# Designing a nanobody against the flagellar export chaperone FliS

The target was the flagellar export chaperone FliS from a Dehalococcoidia bacterium.

Target sequence: MSADLTKGLELIRRLYRRADGLMAKAEAALEGGDVEGARPPLFKAQEVISELLKALDFKKGGELAENLRRLYIFVWERLVQAGLTADAAALADARKVWAGLQAAWEEVDA

Starting nanobody, numbered sequentially along the chain: QVQLQESGGGLVQPGGSLRLSCAASGTTISLIAMGWYRQAPGKERELVASINILDITKYAESVEGRFTISRDNVKNTLYLQMNSLKPEDTAMYYCRDRDSGSWGQGTQVTVSS

Predicted structure:
Amino acid sequence: MSADLTKGLELIRRLYRRADGLMAKAEAALEGGDVEGARPPLFKAQEVISELLKALDFKKGGELAENLRRLYIFVWERLVQAGLTADAAALADARKVWAGLQAAWEEVDA
Amino acid sequence: QVQLQESGGGLVQPGGSLRLSCAASGTTISLIAMGWYRQAPGKERELVASINILDITKYAESVEGRFTISRDNVKNTLYLQMNSLKPEDTAMYYCRDRDSGSWGQGTQVTVSS
């Protein structure tokens, strides 16, 4: 296994963890009534999703890449909604799908 | 609220085939993990097949190669294709939304000896 492939996988895992942490910060802020405090972590999470979208290789990824794109766009859109209207339910939707994505990667055979 | 309705069960001879369906409402099956479970009389309910949000599937050893889980995202319906059925496959089969924990009411599959 090449060192470049291993580094690519570690970067993706780091971005997943960073997006989850940013969504958790935003959720805590909304639970505390701090609408303005929720917006910076929401915006940063959207940037992380954008990086993951740019990294998709549809020619090599096939159905997996198409499924990832669909799910990343869903999460992105819910994060946008959460930031625009302080919508805690939209953020919860994003977090639920994100947790499902993290769990799904654990089921990929090596 | 999540509602799951199974259908397609019945009586079949050994070696036969059945396709189970699970129509879902109150949830979007393309955004969650789903599974088929079964319970034979006097036994615990066991996972038969699962499909996650990325369409990655897993099967119990006893059914691998014979059963196929799939879903139709447009109809919001989960399927279990069961081929080469054996008497030991006789059970009540349940559809489950694995994220919410919701269960269907089940459909009986009986493989005659």

All structures and binding effects described here came from computer prediction, not from experiments.

## The binding loops and the target's helices

The first variant changed T to D at position 28 and I to V at position 29, both in the binder's CDR1 loop. Neither original residue touched the target consistently. Predicted binding was reduced, and the variant could not be placed reliably. The contacts offered no explanation, and the parent sequence was kept.

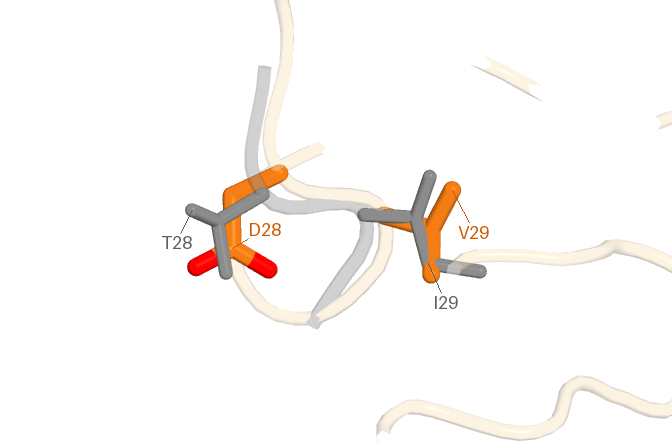
T to D at position 28 and I to V at position 29, with old side chains gray and new ones orange; target residues, blue in other close-ups, are too distant to appear. Here and below, any dashes link polar atoms that lie close in one sampled model; the text counts only contacts that most of the models share.

The next variant combined S to Y at position 30, L to V at position 31, I to E at position 53 and D to I at position 99. In CDR1, S30 had made a backbone hydrogen bond to target R70, and L31 had rested on target F74. I53 in CDR2 had met target L71 and L101, while D99 in CDR3 had grazed target K96.

The modelled interaction became much stronger, and this variant became the parent sequence. The binder shifted, with Y30 lying against R70, V31 losing regular contact, and I99 brushing target L71, K96 and V97. E53 reached target L71, G100, L101 and A104. Elsewhere, binder I32 gained contact with target N67 and L71, binder L54 left L101, and binder K58 exchanged packing against target E107 for a salt bridge. The new orientation may have fitted the helices better, but no single change could be credited.

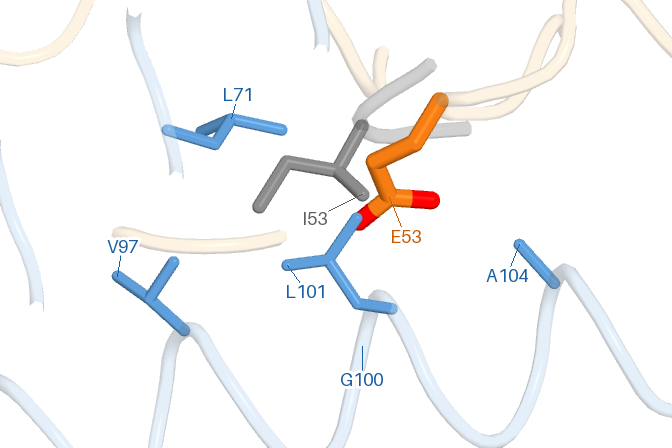
I to E at position 53, beside target L71, V97, G100, L101 and A104.

Two of those changes were then reversed, with E to I at position 53 and I to D at position 99. E53 had lain across the target patch around L101, and I99 had lightly touched L71, K96 and V97. Predicted binding fell sharply, leaving no dependable placement. At least one of the replaced residues therefore seemed important to the parent sequence, which was retained.

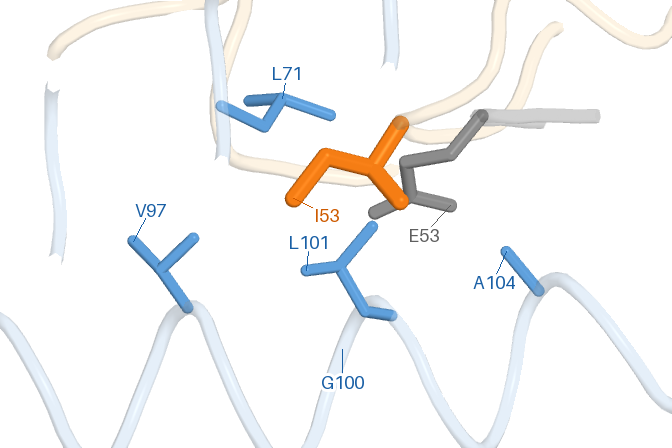
E to I at position 53, with target L71, V97, G100, L101 and A104.

Another variant carried I to V at position 29, Y to S at position 30, N to G at position 52 and E to Y at position 53. In the parent sequence, I29 touched target F74, Y30 touched R70, and E53 covered the L101 patch. N52 sat against target A104 and hydrogen-bonded to E107.

The modelled interaction was far weaker. V29 met target L71 and F74, but S30 and G52 made no lasting contacts. Y53 kept L71, G100 and L101 while losing A104, and binder I56 lost target V108. Removing an aromatic ring and a hydrogen-bonding amide could both have contributed.

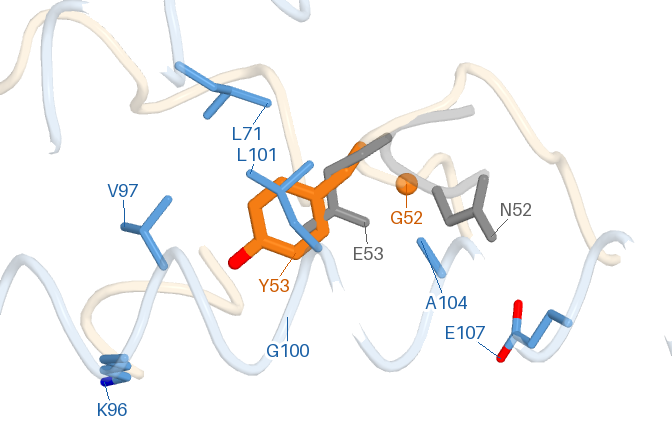
E to Y at position 53 and N to G at position 52, near target L71, G100, L101, A104 and E107.

## CDR2 and neighboring binder residues

The following variant made the changes I to V at position 29, L to K at position 54, I to F at position 56 and I to S at position 99. I29 had contacted target F74, and I99 had skimmed the area around V97. L54 had nestled among target L64, L68, A104 and W105, and I56 had leaned on E107 and V108. Predicted binding was greatly reduced, with no trustworthy pose. Putting a charged lysine among nonpolar residues was a plausible cause, though the other changes could not be excluded.

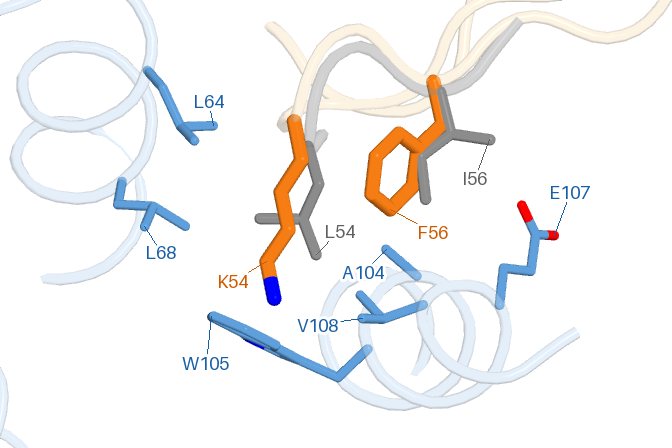
L to K at position 54 and I to F at position 56, overlaid on the parent pose near target L64, L68, W105, E107 and V108.

E to T at position 53 was tested alone, replacing the glutamate that spanned target L71, G100, L101 and A104. The modelled interaction weakened greatly, and the binder's position became uncertain. Glutamate's flexible, unbranched stem may have lain along this nonpolar surface while leaving its charge exposed to water. Threonine, like the isoleucine and tyrosine tried earlier, could not reproduce that shape.

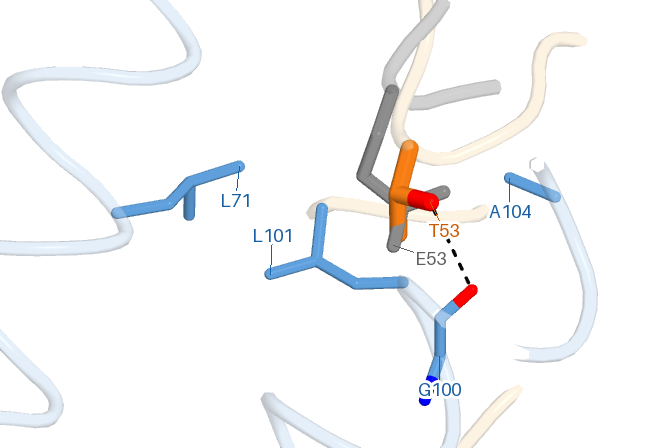
E to T at position 53, facing target L71, G100, L101 and A104.

Next came I to F at position 32 with L to V at position 54. I32 had rested against target N67 and L71, and L54 had occupied the pocket bordered by L64, L68, A104 and W105. A large reduction in predicted binding followed, without a credible pose. Phenylalanine may have crowded its site, or the shorter valine may have left the pocket underfilled.

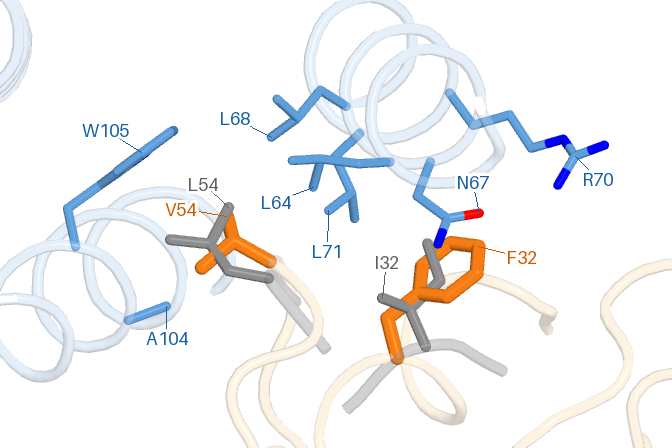
L to V at position 54 and I to F at position 32, among target L64, N67, L68, L71, A104 and W105.

A single change, I to D at position 56, replaced the side chain that met target E107 and V108. Predicted binding dropped steeply, and no reliable complex emerged. Aspartate probably removed nonpolar contact with V108 while bringing a negative charge close to that of E107.

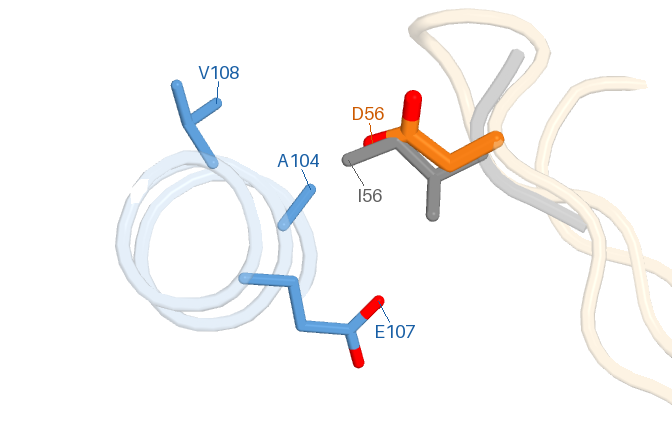
I to D at position 56, superimposed on the parent pose beside target A104, E107 and V108.

I to V at position 32 was then paired with L to D at position 54. The old residues had touched target N67 and L71, and the L64 pocket, respectively. The modelled interaction became much weaker, and its geometry was unresolved. Burying a carboxylate usually costs favorable interactions with water, which made D54 the likelier cause, although V32 was not tested separately.

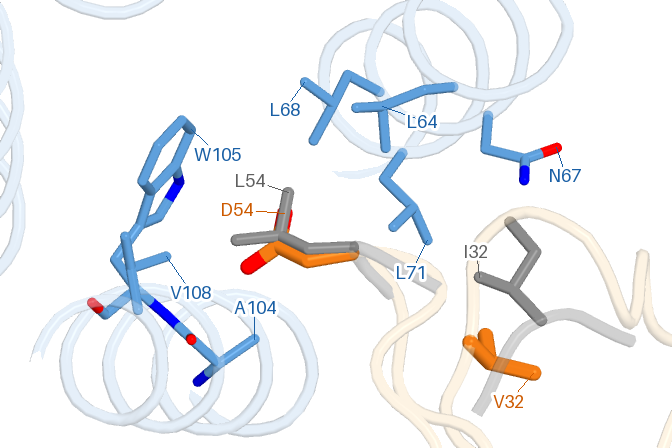
L to D at position 54 and I to V at position 32, overlaid on the parent pose with target L64, N67, L68, L71 and W105.

The change I to T at position 32 probed the contact with target N67 and L71 by itself. Predicted binding was reduced. T32 only brushed those two residues, suggesting that a smaller, more polar side chain covered them less effectively than isoleucine.

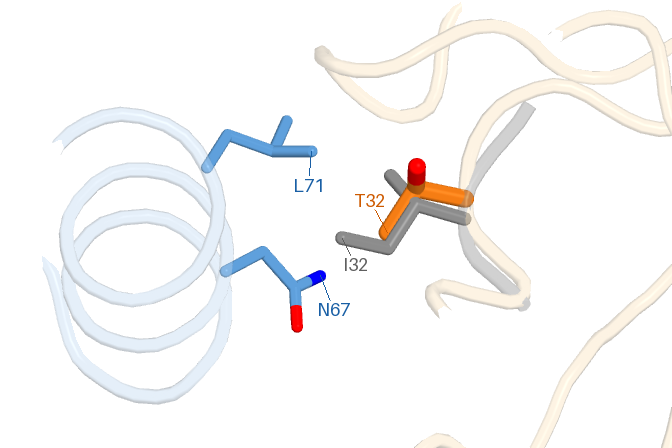
I to T at position 32, next to target N67 and L71.

N to L at position 52 replaced the residue that touched target A104 and hydrogen-bonded to E107. The variant was predicted to bind far more weakly and had no well-defined placement. Leucine resembles asparagine in size but has no side-chain hydrogen-bond donor, so loss of the link to E107 was a likely reason.

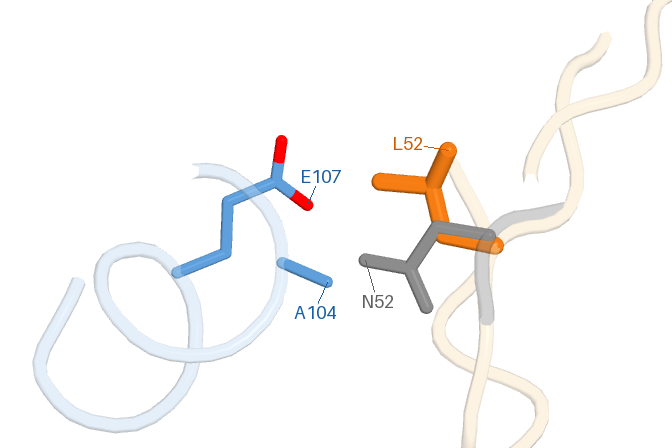
N to L at position 52, set onto the parent pose near target A104 and E107.

L to T at position 54 altered only the residue enclosed by target L64, L68, A104 and W105. Predicted binding was greatly reduced, and the binder could not be positioned with confidence. This isolated change supported the inference that the pocket needed leucine's reach and nonpolar surface.

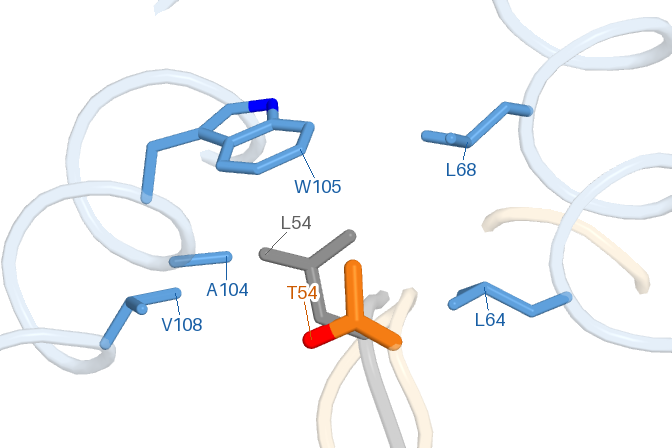
L to T at position 54, superimposed on the parent pose among target L64, L68, A104, W105 and V108.

A further variant joined I to T at position 32 with L to F at position 54, replacing the contacts with target N67 and L71 and with the L64 pocket. The modelled interaction was much weaker and lacked a dependable pose. T32 alone had caused a smaller loss, so phenylalanine probably added to it. The pocket seemed to require a particular shape as well as hydrophobicity.

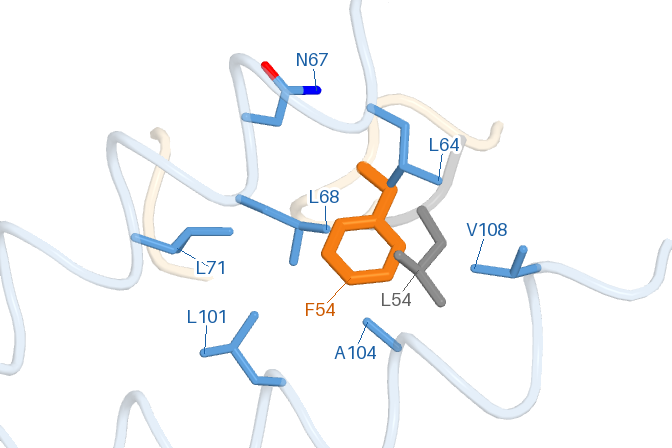
L to F at position 54, surrounded by target L64, N67, L68, L71, L101, A104 and V108.

## The edges of the interface

D to E at position 55 was combined with I to L at position 56. D55 had only grazed target L64 and N67, while I56 had met E107 and V108. Predicted binding was essentially unchanged, and the parent sequence stayed. L56 preserved both contacts, whereas E55 brought its negative charge near target E63. Leucine appeared to be an acceptable substitute, though opposing effects could have cancelled.

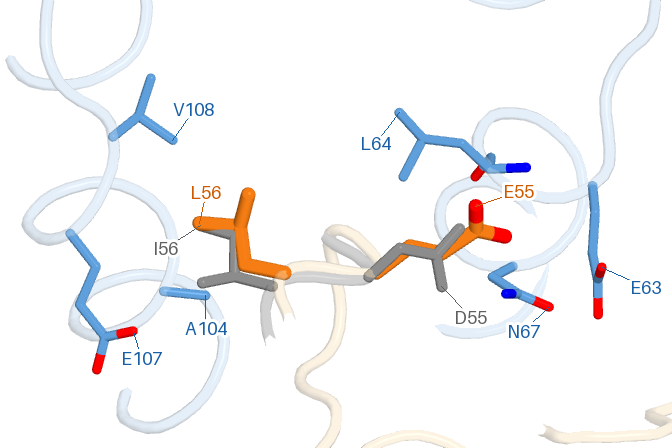
I to L at position 56 and D to E at position 55, with target E63, L64, N67, E107 and V108.

The next variant contained I to P at position 29, I to V at position 32, N to K at position 52 and I to T at position 56. I29 had touched target F74, I32 had touched N67 and L71, N52 had bonded to E107, and I56 had met E107 and V108. Predicted binding declined severely, with no convincing placement. Lysine could in principle pair with E107, but its length may not have suited the site, and any separate effect was hidden by the changes to the three isoleucines.

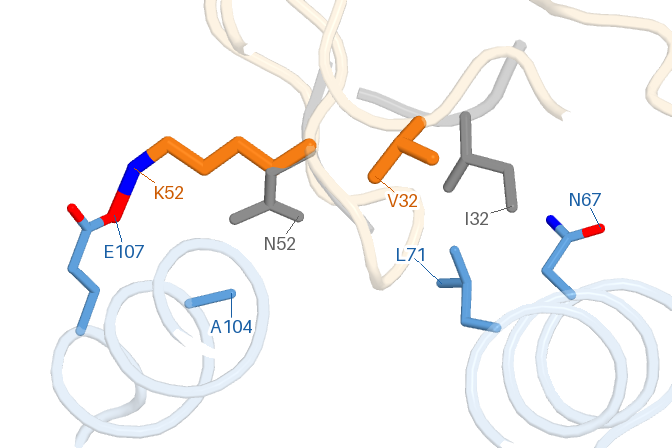
N to K at position 52 and I to V at position 32, near target N67, L71, A104 and E107.

D to V at position 55 replaced the aspartate that lightly touched target L64 and N67. The modelled interaction grew stronger, and the variant became the parent sequence. V55 settled against target E63 and L64, while binder E53 gained a backbone hydrogen bond to N67 and lost contact with G100. Valine probably helped by adding nonpolar contact and removing a negative charge near E63, a charge that the earlier glutamate had retained.

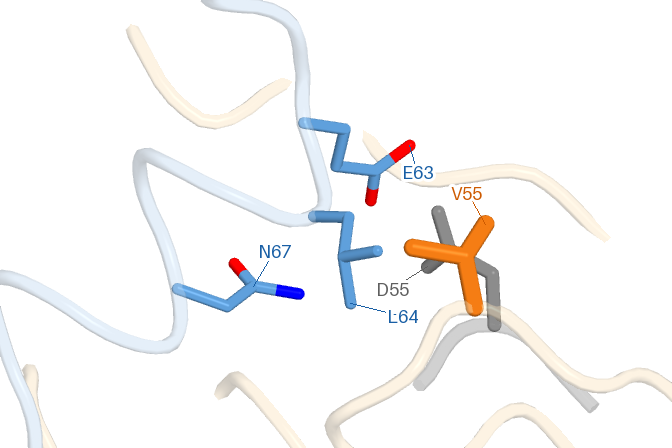
D to V at position 55, beside target E63, L64 and N67.

On this parent sequence, I to V at position 29 was paired with V to L at position 31. I29 now lay against target R70, L71 and F74, whereas V31 had no consistent partner. Predicted binding improved, and both changes were carried forward. V29 kept only F74, and L31 still made no regular contact, so the contacts did not explain the gain.

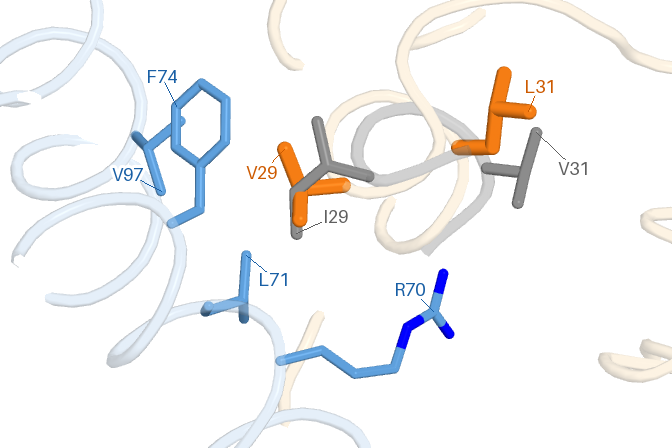
I to V at position 29 and V to L at position 31, with target R70, L71, F74 and V97.

## What the predictions favored at this site

That variant was the best overall, with a confidently modelled interface and much stronger predicted binding than the starting nanobody.

Final sequence: QVQLQESGGGLVQPGGSLRLSCAASGTTVYLIAMGWYRQAPGKERELVASINELVITKYAESVEGRFTISRDNVKNTLYLQMNSLKPEDTAMYYCRDRISGSWGQGTQVTVSS

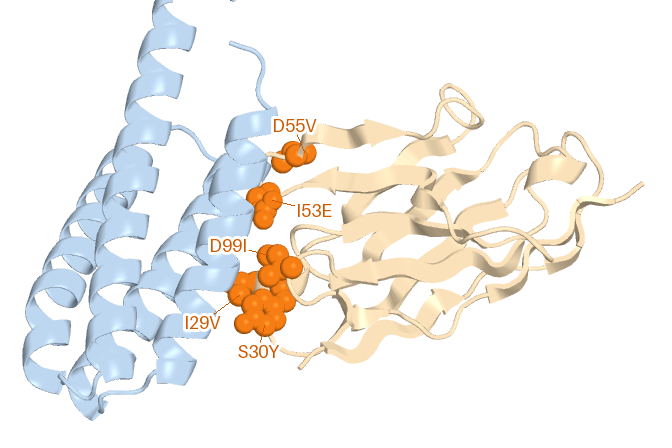
The final complex, with the target pale blue, the binder pale orange and side chains that differ from the start shown as orange spheres.

The predictions favored an interface centered on the binder's CDR2. Position 54 called for leucine in the pocket formed by target L64, L68, A104 and W105. Position 53 favored glutamate across target L71, L101 and A104, even though that surface was nonpolar. Aliphatic side chains suited the flanks: valine at 55 against target E63 and L64, isoleucine or possibly leucine at 56 against E107 and V108, and isoleucine at 32 against N67, R70 and L71.

Polar contacts bordered this core. Target E107 accepted a hydrogen bond from binder N52 and formed a salt bridge with binder K58. Binder T28 hydrogen-bonded to target R70, and the binder's framework R71 paired with target E63. Binder V29, Y30 and I99 touched target F74, V97 and K96, respectively, although their individual contributions were never isolated.

The predictions argued against acidic residues at binder positions 55 and 56, near the target's glutamates, and against replacing N52 or putting threonine at 32 or 53. At position 54, every variant with a shorter, charged or aromatic residue had much weaker predicted binding, so the favored choice was to keep leucine.